How does a binder grip a surface made largely of loops, where exposed backbone and greasy side chains lie among both positive and negative charges? Every polar group it buries gives up water and needs a new partner. That is the problem this site on a LexA family protein poses to a nanobody.

The target sequence is: MTNTLNPDFSSHIFEQHFDIDGFLIANKAATYFFRVGSNAMAQAGINSGDRLVVDRSIKAKNRDTVVAVHEGQFLVRRLHVSNGRVELAAESEGYPLISLDSDEQLDIWGVVVGLVRKL

The starting nanobody is: QVQLVESGGGSVQAGGSLRLSCAASGQTSSLRILGWFRQAPGKEREGVAALFTRDGSTYYADSVKGRFTVSLDNAKNTVYLQMNSLKPEDTALYYCAAGLVSNVPPGDPDNYRYWGQGTQVTVSA

This is the structural model for those sequences.
């Protein structure tokens, strides 16, 4: 049976071959994968169970999503830095803003550059 | 709370050397980055050099690479900027700065919480 109508693909592109590692990883030696354990970043599209692609070789900038160590715990948050003042913001209700006092410090473990989710 | 006090500025002829010092006092164990900035008249403040306290890695602006060296003496809580082969373009007010966050861009002044009052460096032709 021949069909003379073809779907319009002008807004969608099909790829048969796609290099996931090459797409997600800029610096292989500094790239790690972390399983997300909370919904703190759900409104940013990061759900519990996702694997984050984390690059430890790049410097975190204001508004990056970061893996940070705060009070001995790993957290995934939005970084806000201005005039040396630091806040870690969740992107979900029920997770309060973490505002660091002037005597506190933050160790940013790495910058989130991608995620992988299996449906 | 941290206080930063710069010293070592002055006037030199082009090609000369100066060593700036920045003595840190207060709760210095919380510091994660120590930096040097400069501001020449009519220009924006720019990052010159920095040192990350946890791993000892350093940063230099392209304009000073190979001529300036940043170092830290933990026993004296003092950061140094050795400036060699000075040029008239290096004339500026030099500031010591310290920040509480690791792994942020070291040339961006927004990443620094504490600032010194500055020390003048003047390089004559």
């Amino acid at each position: 049976m021949t069909n003379t109508l073809n779907p319009d693909f002008s807004s969608h592109i099909f790829e048969q071959h796609f290099d996931i590692d090459g797409f997600l990883i800029a610096n292989k030696a500094a790239t790690y994968f972390f399983r997300v354990g909370s919904n703190a970043m759900a409104q940013a599209g990061i759900n519990s169970g996702d694997r984050l692609v984390v690059d430890r070789s790049i410097k975190a900038k204001n508004r990056d999503t970061v893996v940070a160590v705060h009070e001995g715990q790993f957290l995934v948050r939005r970084l806000h830095v201005s005039n040396g003042r630091v806040e870690l913001a969740a992107e979900s209700e029920g997770y309060p803003l973490i505002s660091l006092d002037s005597d506190e410090q933050l160790d940013i473990w790495g910058v989130v550059v991608g995620l992988v989710r299996k449906l | 709370q941290v206080q930063l006090v710069e010293s070592g500025g002055g006037s030199v002829q082009a090609g000369g050397s100066l060593r700036l010092s920045c003595a840190a006092s207060g709760q210095t164990s919380s510091l994660r980055i120590l930096g040097w900035f400069r501001q020449a008249p009519g220009k924006e403040r720019e990052g010159v050099a920095a040192l990350f306290t946890r791993d000892g890695s350093t940063y230099y602006a392209d304009s000073v690479k190979g001529r300036f060296t940043v170092s830290l003496d933990n026993a004296k809580n003092t950061v140094y900027l050795q400036m060699n082969s000075l040029k008239p373009e290096d004339t500026a007010l030099y500031y010591c700065a310290a920040g509480l966050v690791s792994n942020v861009p070291p040339g961006d002044p927004d990443n620094y919480r504490y600032w010194g009052q500055g020390t003048q460096v003047t390089v004559s032709a």

Nothing here is measured, and every structure and outcome is a computed prediction. Residues are numbered sequentially along each chain, not by an antibody scheme. Each mutant is compared with the parent sequence, the best design so far, and all swaps are in the binder.

Would the binder be predicted to bind better or worse after Arg32Tyr, Arg54Phe, Val101Ala and Asp110Asn? Arg32 (CDR1) and Arg54 (CDR2) form salt bridges with target Asp107, and Arg32 also touches target Gln105. In CDR3, Val101 rests on target Val86, Leu106 and Ile108, while Asp110 makes backbone hydrogen bonds with target Asn83 and Gly84. Far worse, by prediction. The mutant finds no reliable pose. Losing charge pairing and hydrophobic bulk could both matter, but no swap can be singled out.

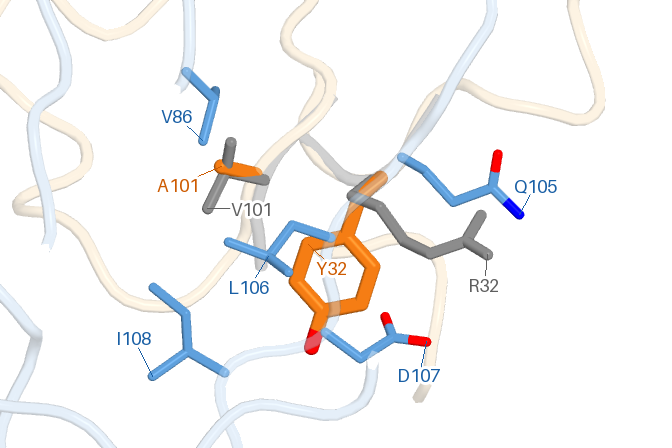
Arg32Tyr and Val101Ala are laid onto the parent's pose near target Val86, Gln105 and Asp107, with old side chains gray, new ones orange and target residues blue. Dashes in these pictures mark polar contacts in a single prediction; a bond that most other predictions lack is treated as absent in the text.

Can I order Ser30Asn, Asp110His, Asn111Thr and Tyr114Gln without worrying about losing predicted binding? Ser30 grazes target Asp103 and Gln105, Asp110 holds the target's Asn83–Gly84 loop, Asn111 brushes target Val81 and Gly84, and Tyr114 hydrogen-bonds to the backbone of target Ser102. No, predicted binding drops steeply. The complex is too uncertain to read, though disturbing the end of CDR3 is a plausible cause.

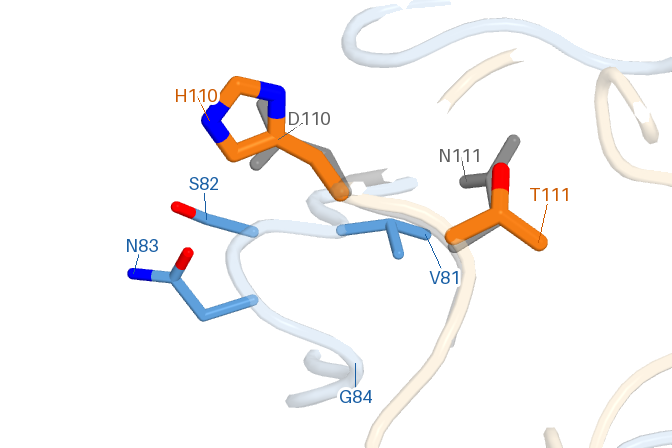
Asp110His and Asn111Thr are overlaid on the parent's pose beside target Val81, Asn83 and Gly84.

True or false: the Arg54Leu, Val104Phe, Asn111Asp, Tyr114Ile mutant is predicted to bind less tightly than the parent sequence. Arg54 pairs with target Asp107 and Tyr114 with the target's Ser102 backbone. Val104 lightly touches target Lys59, Ala60 and Ile108, as Asn111 does target Val81 and Gly84. True, it is predicted to bind much less tightly, with no dependable placement. Leucine and isoleucine cannot supply the old polar bonds, and phenylalanine may crowd the site.

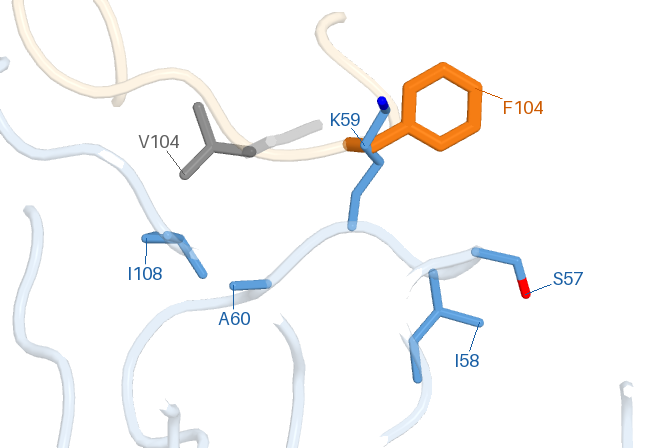
Val104Phe is overlaid on the parent's pose near target Lys59, Ala60 and Ile108.

Tell me whether the Asn103Tyr, Val104Glu mutant gains or loses computed affinity. Asn103 shares a backbone hydrogen bond with target Ala60, and both packs against target Ile108 and bonds to its backbone. Val104 only skims the same area. It loses a great deal of predicted affinity, and no clear pose emerges. Tyrosine may be too large for asparagine's niche, or glutamate may sit poorly near hydrophobic side chains.

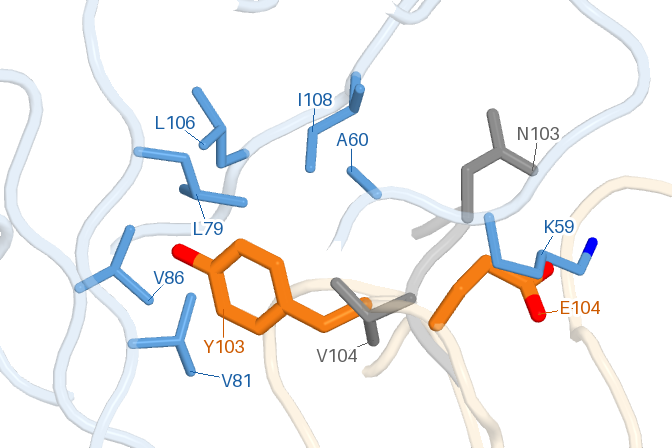
Asn103Tyr and Val104Glu are overlaid on the parent's pose among target Lys59, Ala60, Leu79 and Ile108.

Is Asp110Ile expected to hurt binding? Asp110 meets target Asn83 and Gly84 backbone to backbone. Yes, it hurts predicted binding badly, leaving no trustworthy pose. Isoleucine has the same backbone atoms, so the contacts alone do not explain this. Aspartate may help shape the CDR3 turn that presents them.

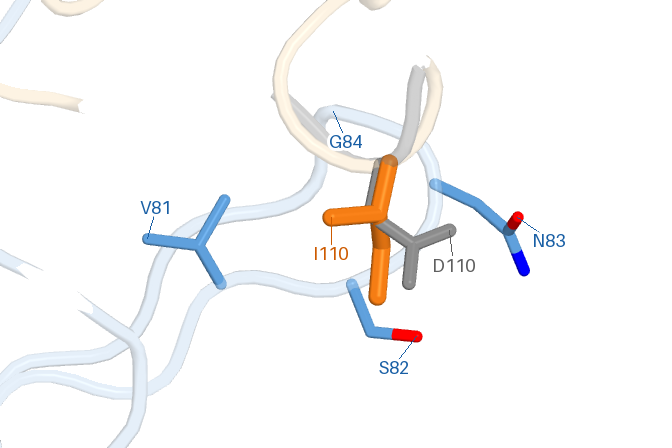
Asp110Ile is overlaid on the parent's pose next to target Asn83 and Gly84.

Does the Val101Thr, Asp110Thr mutant retain less modelled affinity than the parent sequence? Val101 nestles against target Val86, Leu106 and Ile108, and Asp110 bonds to the target's Asn83–Gly84 backbone. Yes, it is expected to retain far less, and its position is unresolved. Threonine would bring a hydroxyl into a greasy patch, although replacing Asp110 might be enough by itself.

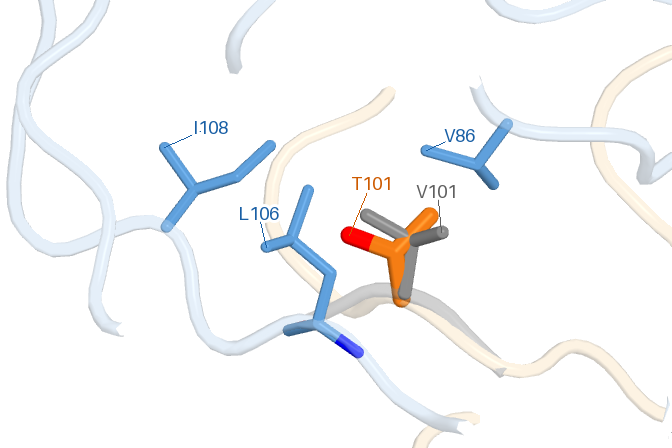
Val101Thr is overlaid on the parent's pose against target Val86, Leu106 and Ile108.

Would predicted binding be better or worse after Asp110Val and Tyr112Phe? Asp110 hydrogen-bonds to target Asn83 and Gly84, which Tyr112 only grazes. Much worse, apparently, as the prediction settles on no pose. Tyr112 loses just a hydroxyl, so the earlier single swap makes position 110 the likelier cause.

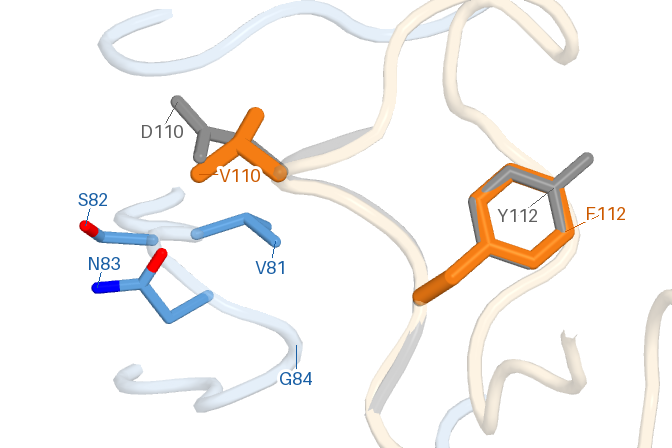
Asp110Val and Tyr112Phe are overlaid on the parent's pose near target Asn83 and Gly84.

Can I order Pro105Asp without fear of losing predicted binding? Pro105, in CDR3, leans on target Lys59 and Lys61. Yes, predicted binding improves, and this becomes the parent sequence. Asp105 only brushes target Lys59 and Ala60, but binder Ser102 gains a hydrogen bond to target Asp107, and Val104 settles against target Ala60. Removing the proline ring may let the loop seat better. Negative charge may also suit the nearby lysines, though no salt bridge appears.

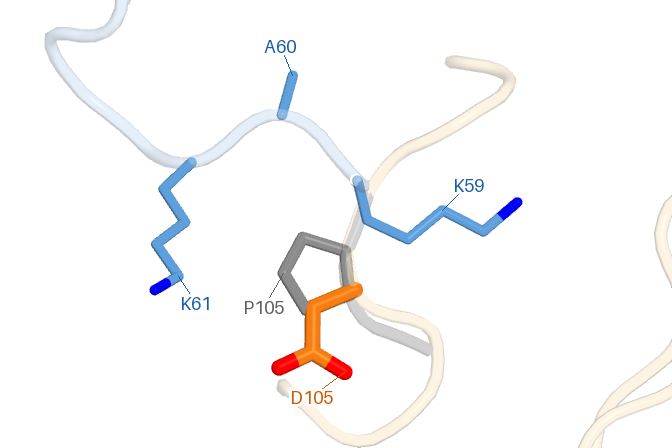
Pro105Asp is shown beside target Lys59, Ala60 and Lys61.

True or false: the Gln27Asn, Asn103Glu mutant is expected to bind less tightly than the parent sequence. Gln27, in CDR1, rests on target Asp103, while binder Asn103 bonds to the backbones of target Ala60 and Ile108. True, its predicted binding is weaker. Glu103 keeps the Ala60 bond and gains a salt bridge with target Lys59, but loses the Ile108 bond. Asn27 scarcely reaches its partner, and Val104 no longer packs on target Ala60. The new charge pair seems not to repay these losses.

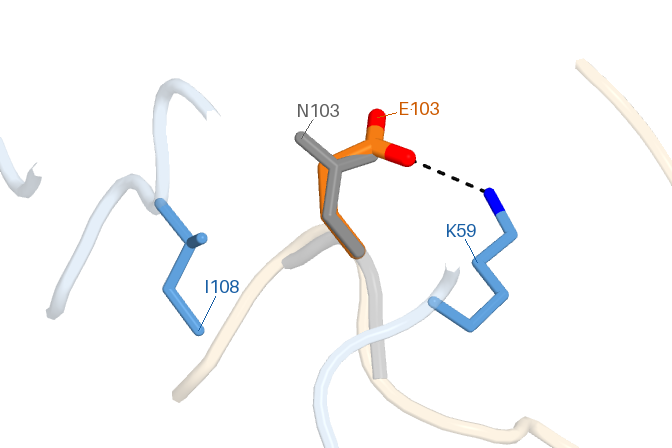
Asn103Glu is shown with target Lys59 and Ile108.

Tell me whether the Ser30Gly, Phe52Leu, Val104Arg, Asn111Ser mutant gains or loses modelled affinity. Ser30 skims target residues 103 to 105, Phe52 (CDR2) lies against target Lys59, Val104 rests on target Ala60, and Asn111 grazes target Val81 and Gly84. It loses heavily in predicted affinity, and the pose shifts. Arg104 reaches target Ala60 and Val81, and Gly30 bonds to target Ser102, but Leu52 loses contact and Ser111 stays marginal. Binder residues 100 to 102 lose their backbone bonds and packing with target Leu106, which probably outweighs the gains.

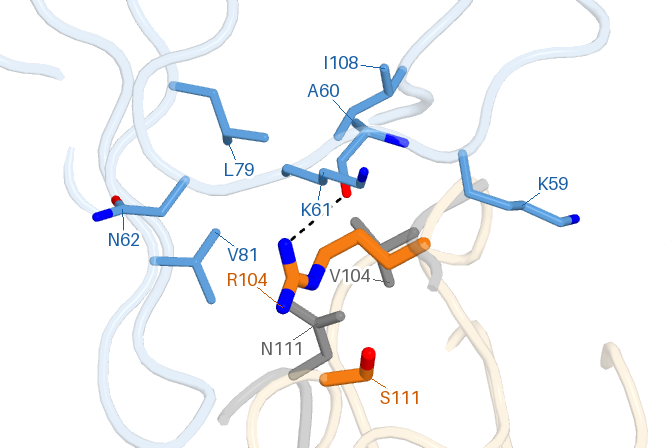
Val104Arg and Asn111Ser are shown near target Ala60, Lys61 and Val81.

Do Leu100Pro and Val104Ile hurt computed binding? Binder Leu100 touches target Ser102 and Glu104 and shares a backbone bond with target Leu106, while Val104 lies on target Ala60. No, they are predicted to help, and both enter the parent sequence. Pro100 keeps the backbone bond and packs on target Gln105, while Ile104 lightly touches target Lys59, Ala60, Leu79 and Val81. Asn103 gains contacts with target Lys59 and Ile108, and Asp105 a backbone bond with target Ala60. Gln27 loses its packing, and binder Arg113 parts from the like-charged target Arg85. Proline may stiffen a favorable loop shape, but the swaps cannot be credited separately.

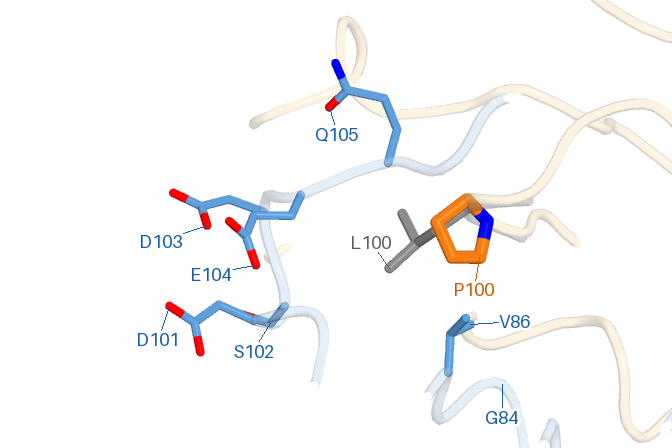
Leu100Pro is shown near target Ser102, Glu104 and Gln105.

Is the Pro100Tyr, Asp110Ile, Asn111Gln, Tyr114Val mutant expected to retain less affinity than the parent sequence? Pro100 engages target Gln105 and Leu106, Asp110 and Tyr114 bond to the target's backbone at Asn83–Gly84 and Ser102 respectively, and Asn111 brushes target Val81 and Gly84. Yes, far less is predicted, with no convincing pose. Asp110Ile was damaging alone, so the result says little about the other swaps.

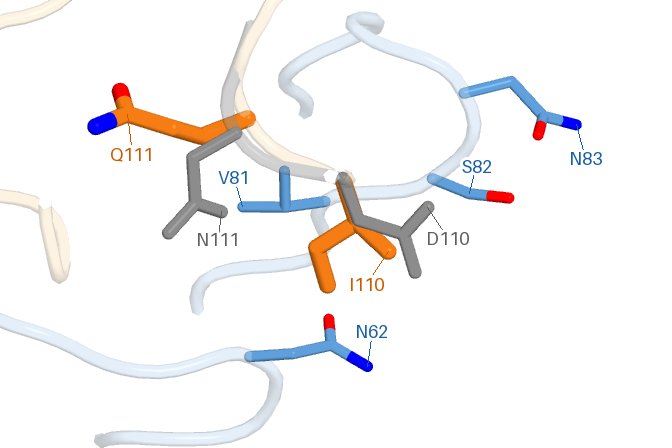
Asp110Ile and Asn111Gln are shown near target Val81, Ser82 and Asn83.

Would the binder be expected to bind better or worse after Gly56Asp? Gly56, in CDR2, has no lasting contact with the target. Neither, predicted binding is similar, and the parent sequence stays. Asp56 also makes no contact and probably faces solvent.

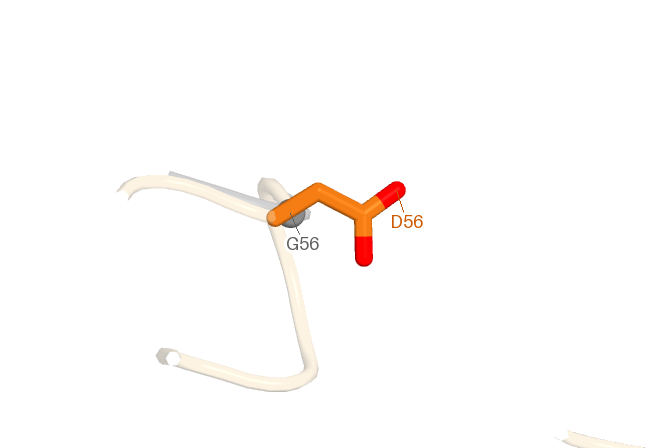
Gly56Asp is shown, with no target residue close enough to draw.

Can I order Ile33Leu, Gly99Val, Asp105Glu and Asp108Ser without risking predicted binding? Ile33 (CDR1), Gly99 and Asp108 (both CDR3) do not steadily touch the target. Asp105 packs on target Lys61 and shares a backbone bond with target Ala60. Yes, binding is expected to improve, and all four join the parent sequence. Glu105 keeps the same contacts, Leu33 and Ser108 make none, and Val99 grazes target Val86 and Leu100. Binder Pro100 and Val101 now pack on target Leu100 too. Arg32 trades its salt bridge and packing for a hydrogen bond to target Gln105, and Asp110 loses its bond to target Asn83. A fuller hydrophobic cluster may explain the gain, though no swap is isolated.

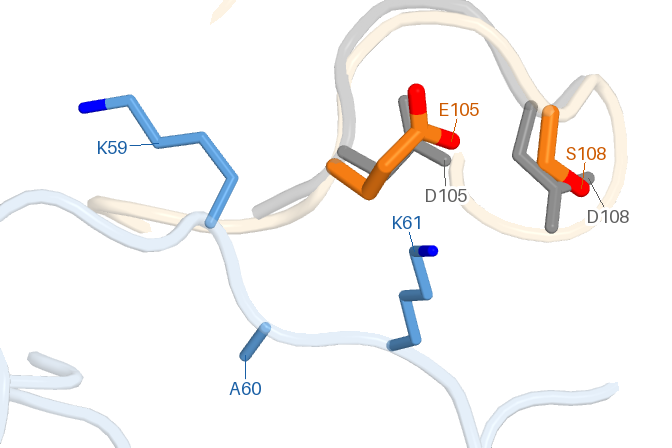
Asp105Glu and Asp108Ser are shown with target Lys59, Ala60 and Lys61.

True or false: the Val99Gly, Pro100Arg, Ile104Val, Glu105Pro mutant is predicted to bind less tightly than the parent sequence. Val99 grazes target Val86 and Leu100, Pro100 engages target Leu100, Gln105 and Leu106, Ile104 packs on target Val86, and Glu105 meets target Ala60 and Lys61. True, predicted binding is far weaker and the pose is indeterminate. Three swaps restore starting residues, arginine brings charge beside the hydrophobic cluster, and proline lacks a backbone NH to donate. Any of these could contribute.

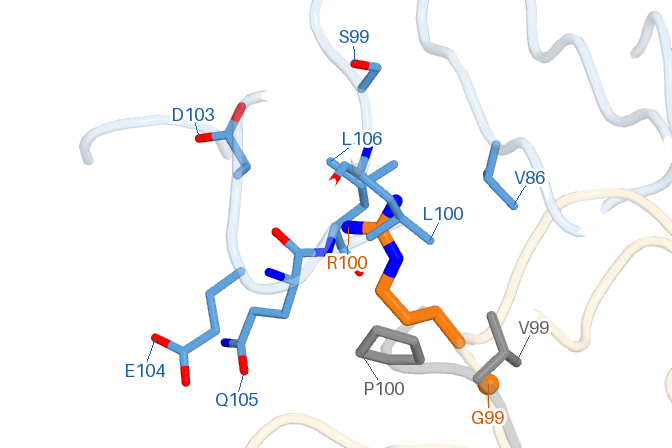
Pro100Arg and Val99Gly are overlaid on the parent's pose near target Val86, Leu100 and Leu106.

Tell me whether the Asn103Asp mutant gains or loses computed affinity. Asn103 hydrogen-bonds to target Lys59 and the backbones of target Ala60 and Ile108, and packs on Ile108. It loses much of its predicted affinity, with no credible pose. Aspartate has nearly the same shape but lacks the amide's hydrogen-bond donor, so it probably cannot satisfy the Ile108 backbone. Glutamate lost that bond too, though its longer reach to Lys59 may have softened the cost.

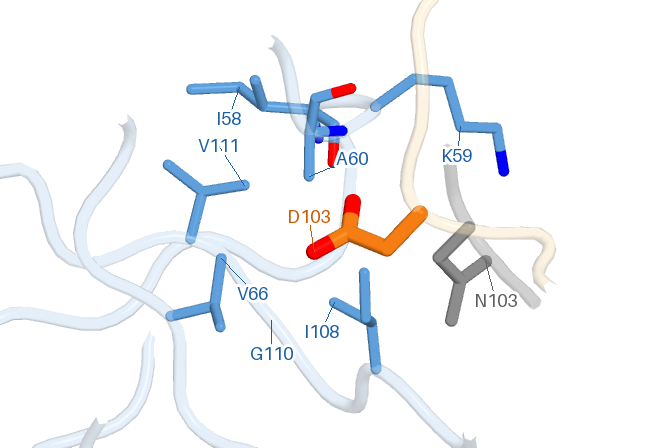
Asn103Asp is overlaid on the parent's pose near target Lys59, Ala60 and Ile108.

The best design carries Ile33Leu, Gly99Val, Leu100Pro, Val104Ile, Pro105Glu and Asp108Ser. It is predicted to bind far better than the start, with a confidently modelled interface.

Its sequence is: QVQLVESGGGSVQAGGSLRLSCAASGQTSSLRLLGWFRQAPGKEREGVAALFTRDGSTYYADSVKGRFTVSLDNAKNTVYLQMNSLKPEDTALYYCAAVPVSNIEPGSPDNYRYWGQGTQVTVSA

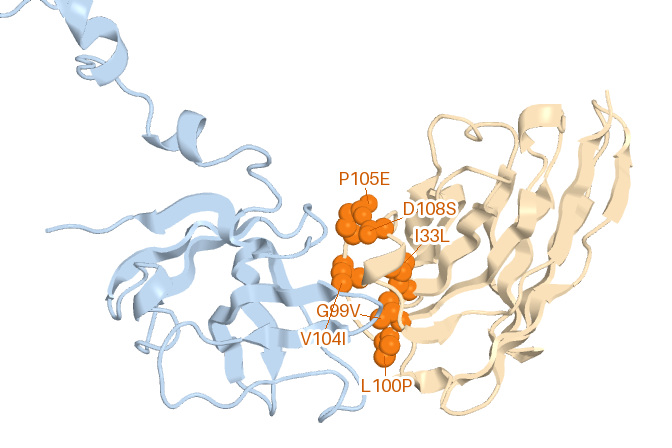
The whole final complex is shown, with the target pale blue, the binder pale orange and side chains that differ from the start as orange spheres.

The predictions favor a CDR3 that lies along the target's Leu106–Ile108 stretch, with binder Pro100 and Ser102 pairing with its backbone. They favor compact hydrophobic side chains at binder positions 99, 100, 101 and 104, around target Val86, Leu100, Leu106 and Ile108, though these were only tested in combinations. An acidic residue is preferred to proline at 105, near the target's lysines. At the rim, the best design keeps Phe52 on target Lys59, Arg54 paired with target Asp107 and Arg113 paired with target Asp101.

The clearest predicted needs are the neutral amide of binder Asn103 and the aspartate at binder position 110, since every mutant replacing either fares worse. The predictions also argue, less firmly, against bulky or charged residues at 104, a smaller or polar one at 101, and new contacts bought at the expense of backbone hydrogen bonds to target Leu106 and Ile108.